The target was the TIR domain of Arabidopsis thaliana PHLOEM PROTEIN 2-LIKE A5.

Target sequence: TGPQVFINFRGKDLRKGFMSFLKPALKKEKINVFIDEQEERGKYLISLFDTIGESKIALVIFSEGYCESHWCMDELVKIKEYMDQNRLIIIPIFYRLDLDVVKDLTGKFGDNFWDLVDKYQPEPKKLHKWTEALFSVC

Starting minibinder sequence: SEVERLERQLRRLYAEKARLFRMANGNPNSSGGEADELMSQIADVTVAVVIVEPQWIEAKAEAEAEAARNQ

Here is the predicted structure of the unmutated complex.
């Protein structure tokens, strides 16, 4: 009953650029997608996780600023949990970004990740889940 | 085999994606028309991966189930 594809991405980086090409391309192939508009995040978080769990595929699009949003990271953790349960397939896309940069937390991507950690101050368990999710997707 | 066919198809798709992103990285200030065409091509390849990868996973699972039944 859920979408075929859930798309996890940093709206600030991609909504007015790449997503404006990807959405029509998916629609042309009749692929039912859910795209988090990221407008009322706290209000929809639990229902969003349910939507992810009902999806067949999570299309995870990494961009330079992906880690600027703890919401992207919390979604990724949930996506990884469902993948571990064999409930969905993850397809990662490294948009203008090398896989190794994400895997090794280097360059600007890595700087943004550690800036998020400093700003958000996650508990050790949550930090571990964030890093594990990034590594598992790569 | 079906698994081998899908693997070759995915290999081709991922190679094309890598090529397109290299082109995008090499020309970050390209004109709107060229940048748009490149993004469109990357989107098309991404959609193809979305279609083929589940097929490959399902084909692998069926091949493994077949092997298990023949023990």
């Amino acid at each position: 009953t859920g979408p075929q594809v859930f798309i996890n991405f940093r709206g600030k980086d991609l909504r007015k650029g790449f997503m404006s090409f990807l959405k029509p391309a998916l629609k042309k192939e009749k692929i039912n997608v859910f795209i988090d508009e990221q407008e009322e995040r706290g209000k929809y978080l639990i229902s969003l996780f349910d939507t992810i769990g009902e999806s067949k595929i999570a299309l995870v699009i990494f961009s330079e600023g992906y880690c600027e949003s703890h919401w992207c990271m919390d979604e990724l953790v949930k996506i990884k949990e469902y993948m571990d349960q064999n409930r969905l397939i993850i397809i990662p896309i490294f948009y203008r970004l090398d896989l190794d940069v994400v895997k090794d937390l280097t360059g600007k991507f890595g700087d943004n990740f550690w800036d998020l950690v400093d700003k958000y101050q996650p508990e050790p368990k949550k930090l571990h889940k964030w890093t594990e999710a990034l590594f598992s997707v790569c | 085999s079906e698994v081998e066919r899908l693997e070759r198809q995915l290999r081709r798709l991922y190679a094309e994606k890598a090529r397109l992103f290299r082109m995008a990285n090499g020309n970050p200030n390209s004109s709107g028309g060229e940048a748009d065409e490149l993004m469109s091509q990357i989107a098309d390849v991404t959609v193809a991966v979305v279609i083929v990868e589940p097929q490959w996973i399902e084909a692998k699972a069926e091949a493994e189930a077949e092997a298990a039944r023949n023990q």

All structures and outcomes here were computed, not measured in an assay.

Scoring the first edit, V47T in helix 2, suggested unchanged binding, so the starting design remained the running best. Threonine met target A25, L26 and E29 just as valine had, probably because the two share a compact, branched shape.

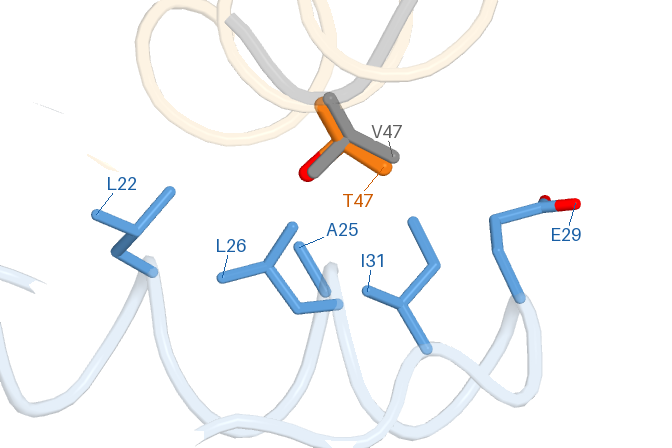
V47T, with the old side chain gray, the new one orange, and target A25, L26, E29 and their neighbours blue. In every panel, a dashed line is a polar contact in that particular model; the description keeps to bonds found in a majority of the models.

In this model, E53Y in helix 2 appeared to leave the binder better at binding, and it became the running best. Glutamate had touched only target I91, whereas tyrosine lay across I89, I91 and P92. An aromatic ring plausibly suited this nonpolar strand better than a carboxylate. Binder Y14 and K17 also gained hydrogen bonds to the backbone of target P92 and F94, respectively, although binder F21 and M39 lost some contacts.

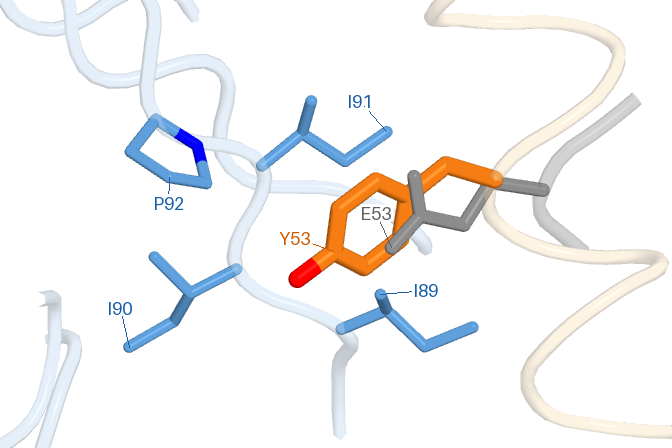
E53Y beside target I89, I91 and P92.

The next step, I42M, A43M and P54M in helix 2, left predicted binding as it was and was set aside. Residue 42 traded target F18 for Y95, residue 43 picked up F18, and M54 reached target Q4 and I31. The hydrogen bonds from helix 1 were reshuffled, so gains may have offset losses.

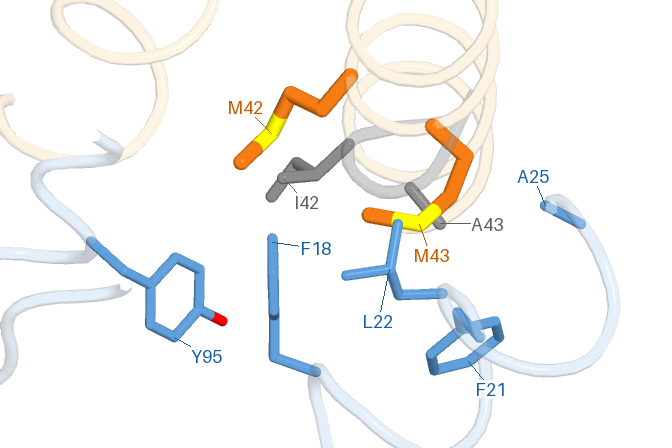
I42M and A43M among target F18, F21, L22 and Y95.

According to the prediction, A24F in helix 1, with V47T and V49I in helix 2, made the binder no better or worse at holding the target. F24 leaned on target R96, which alanine had only grazed, while positions 47 and 49 retained their partners. None was kept.

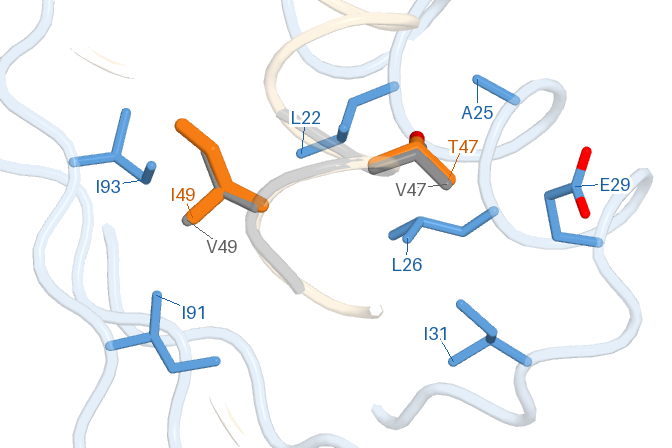
V47T and V49I with target A25, L26, E29 and I93.

Scoring D44Q in helix 2 suggested unchanged binding, and the running best stood. Aspartate had brushed target A25 and glutamine found no lasting partner, so this charge seemed to matter little.

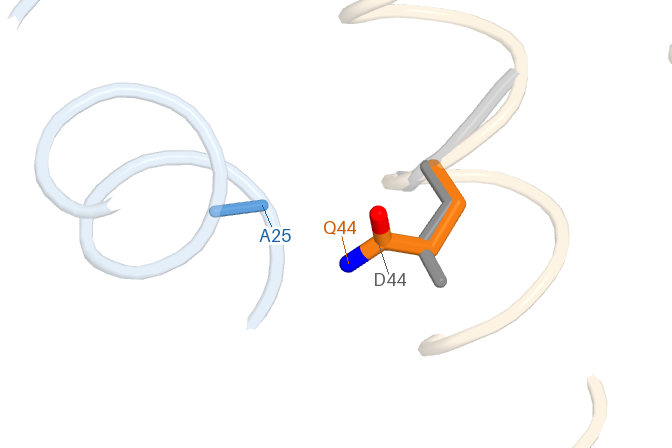
D44Q near target A25.

In this model, N25Y in helix 1 appeared neither to help nor to hurt, and it was dropped. A hydrogen bond to target R96 gave way to ring contact with the same residue, perhaps an even exchange.

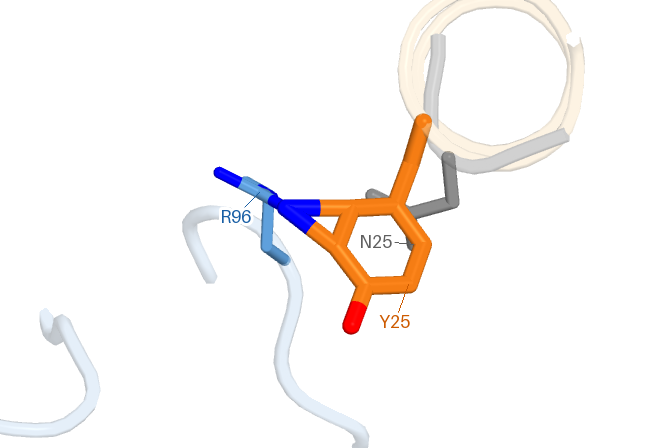
N25Y beside target R96.

Y14F and K17H in helix 1, together with A43L in helix 2, greatly weakened predicted binding and were rejected. Without its hydroxyl, residue 14 lost the hydrogen bond to the target P92 backbone, and the shorter histidine lost lysine's bond to F94. L43 added contact with target F18, but binder D36 and M39 came away from target F21. Losses at either the strand or the helix could have been responsible.

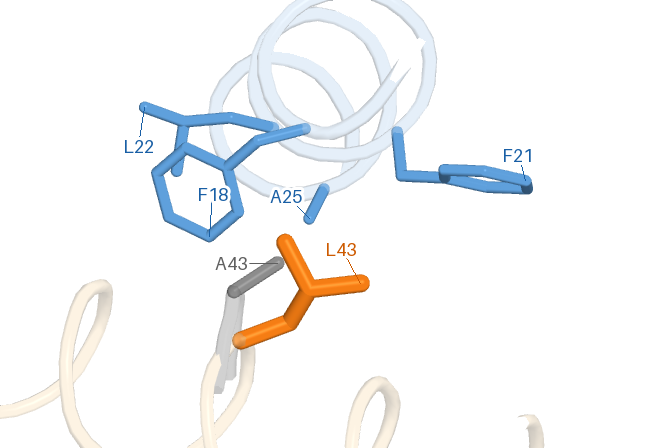
A43L among target F18, F21 and L22.

According to the prediction, A24F in helix 1, S30L in the loop and P54L in helix 2 made the binder better at holding the target, and all three joined E53Y in the running best. Each original residue had made little or no contact. Now F24 rested against target Y95 and R96, with a backbone hydrogen bond to R96; L54 met target Q4, K56 and I57; and L30 skimmed R96. Along the target backbone, binder K17 now bonded to P92 and binder N25 to F94, replacing the earlier bonds. Broader coverage at both ends of the site may have helped, but no edit could be credited alone, and A24F had already appeared in a neutral combination.

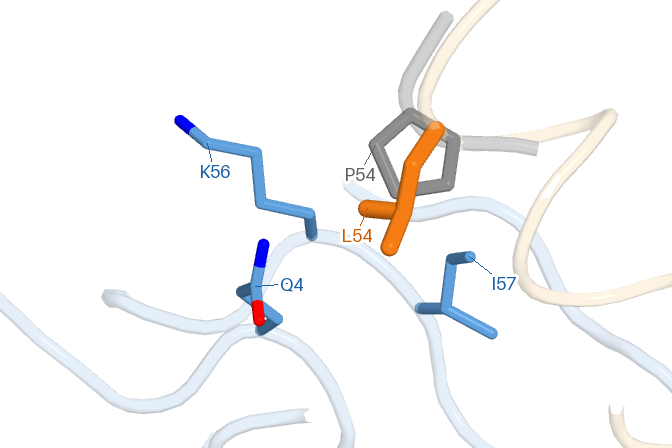
P54L by target Q4, K56 and I57, with the old binder laid onto the new pose.

Scoring F24D, L30R and A43Y suggested poorer binding, so they were discarded. D24 gave up the contacts with target Y95 and R96, despite a charge that might have attracted arginine, and R30 in the loop held nothing. Y43 gained target F18 but lost L22, and the binder shifted. Both the missing ring at 24 and the added bulk at 43 were plausible causes.

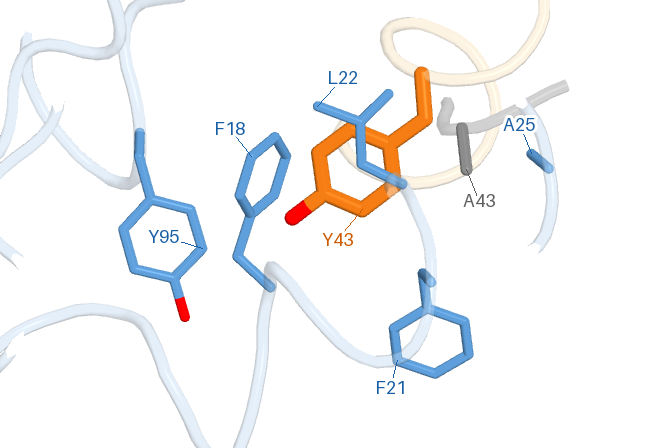
A43Y with target F18, F21, L22 and Y95.

In this model, R22K in helix 1, with S40E and V47T in helix 2, appeared to leave binding unchanged, and none was carried forward. Position 22 stayed clear of the target, E40 touched target F21 as serine had, and T47 preserved valine's contacts.

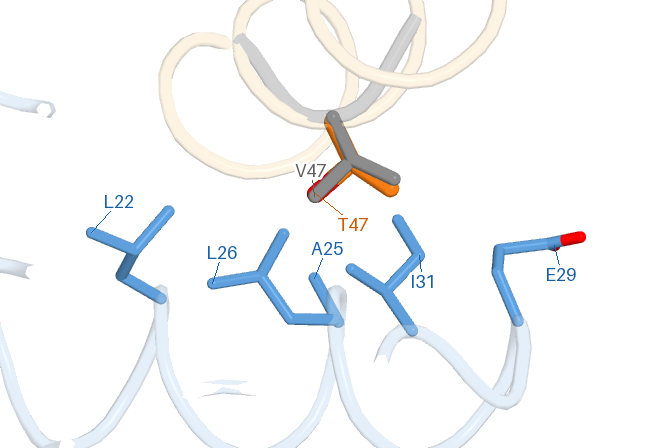
V47T against target A25, L26 and E29.

The helix 1 edits K17H, F21N and F24V weakened computed binding and were not kept. H17 touched target I93 but lost the bond to P92. N21 exchanged contact with I93 for hydrogen bonds to the backbone of target F94 and R96, while binder N25 lost its bond to F94. V24 retained target R96 but neither Y95 nor the backbone bond. The new contacts apparently did not repay these losses.

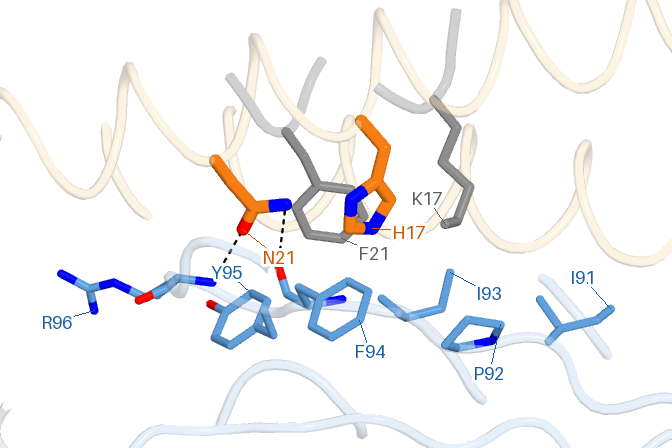
K17H and F21N along target P92, I93, F94 and R96.

According to the prediction, V49M in helix 2 made the binder no better or worse, leaving the running best in place. Methionine sat on target I91 as valine had, and the extra contacts made by binder V50 and Y53 brought no evident benefit.

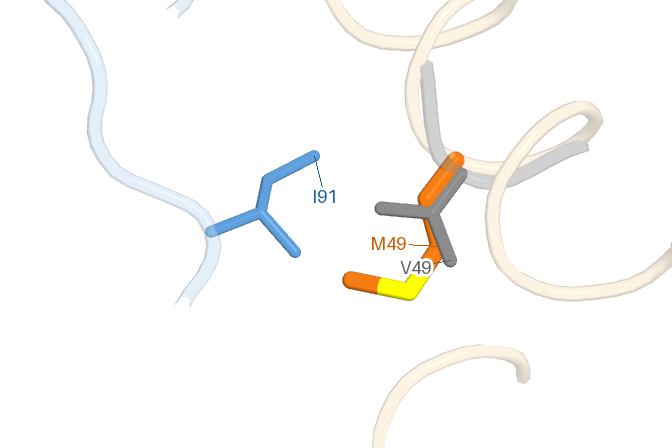
V49M beside target I91.

Scoring Y14Q and F21Y in helix 1, with Y53F in helix 2, suggested poorer binding, and the step was rejected. Q14 lost only glancing contacts with target I90 and I91, Y21 added target F94 to I93, and F53 still covered target I89 and I91. These contacts did not explain the decline.

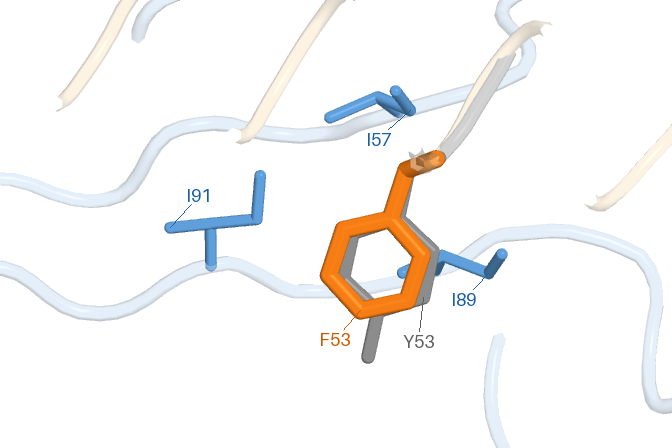
Y53F among target I57, I89 and I91.

In this model, F21R in helix 1 appeared to leave binding about the same, and it was not adopted. The contact moved from target I93 to F94, with arginine's long aliphatic stem perhaps standing in for the ring.

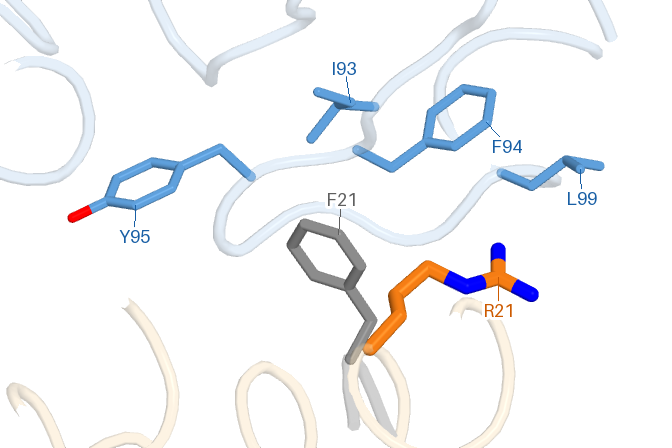
Binder F21R near target I93, F94 and Y95.

F21Y in helix 1, L30F in the loop and I57K in helix 2 weakened modelled binding and were dropped. Y21 left target I93 for F94, hydrogen bonding to its backbone, but F30 found no stable partner and K57 lost isoleucine's contact with target I89. The binder shifted, its D36 forming a salt bridge with target R96 while its F24 lost Y95 and the bond to R96. Placing a charge beside nonpolar I89 may have contributed, though that edit was not isolated.

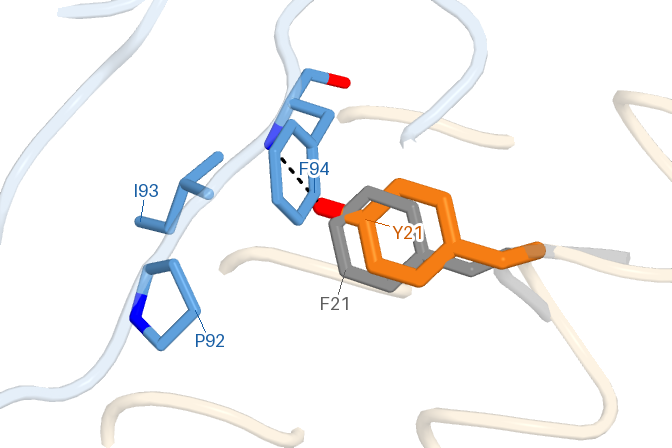
Binder F21Y by target P92, I93 and F94, with the old binder laid onto the new pose.

According to the prediction, I51L in helix 2 left the binder's hold unchanged, so isoleucine stayed. Leucine kept target E29 and added I31, a small difference consistent with swapping similar hydrophobic side chains.

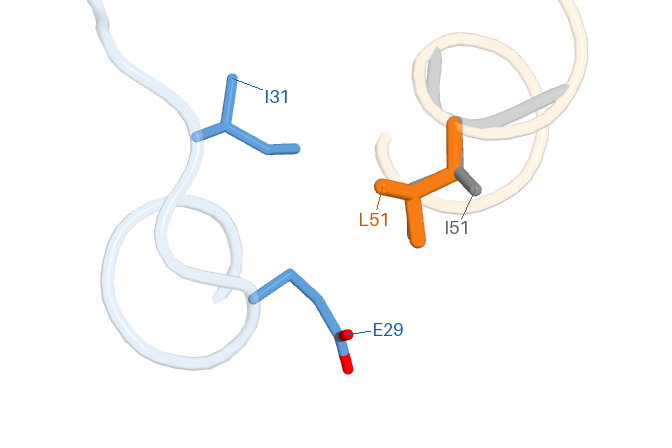
I51L beside target E29 and I31.

Scoring V47F in helix 2 suggested poorer binding, and valine was retained. The ring kept target A25, L26 and E29 and reached I31, which lost contact with binder V50 and met binder I51. Since threonine had been tolerated, the likely problem was too much bulk against the target helix.

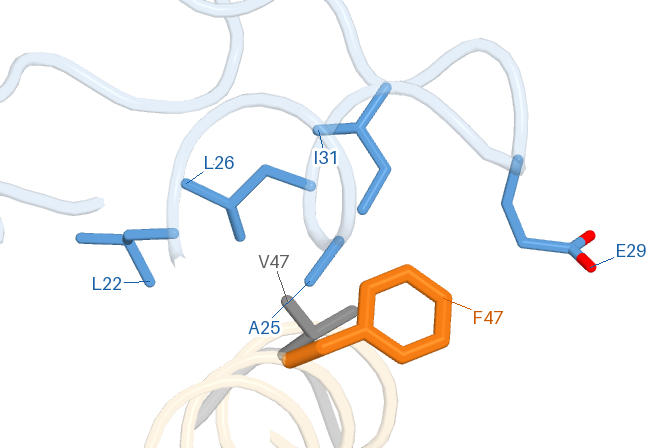
V47F among target A25, L26, E29 and I31.

In this model, Y14F in helix 1, with V47T and L54F in helix 2, appeared to leave the binder no better or worse, and the running best stood. Residue 14 remained marginal, with no hydrogen bond left to lose. T47 let go of target A25, while F54 kept target K56 and I57 and exchanged Q4 for P3 and V5, suggesting room for a ring there.

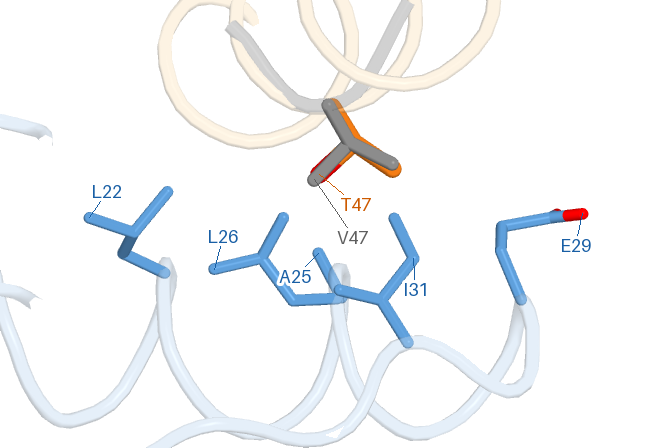
V47T with target A25, L26, E29 and I31.

The best design overall came from the eighth step and carried A24F, S30L, E53Y and P54L. It was predicted to bind far better than the start, with a confidently modelled interface.

Final sequence: SEVERLERQLRRLYAEKARLFRMFNGNPNLSGGEADELMSQIADVTVAVVIVYLQWIEAKAEAEAEAARNQ

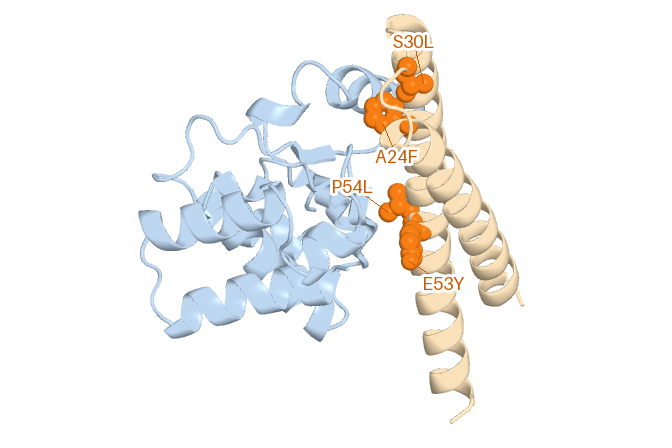
The final complex, with the target pale blue, the binder pale orange and the side chains that differ from the start as orange spheres.

Taken together, the predictions favored a largely nonpolar face on helix 2. Binder M39, I42, A43 and T46 covered the region of target F18, F21 and L22, while binder V49, Y53, W56 and I57 covered target I89 and I91. Tyrosine in place of glutamate at 53 was the only gain traceable to a single edit. Position 47 suited a small branched residue, and leucine or phenylalanine was accommodated at 54. On helix 1, the favored arrangement had F24 against target Y95 and R96, with binder K17 and N25 hydrogen bonding to the target backbone at P92 and F94.

The clearest thing the predictions disfavored was phenylalanine at 47. Leucine or tyrosine at 43, histidine at 17, tyrosine or asparagine at 21, aspartate or valine at 24 and lysine at 57 also warranted caution, although each appeared only in combinations. Added contacts alone often left predicted binding no better.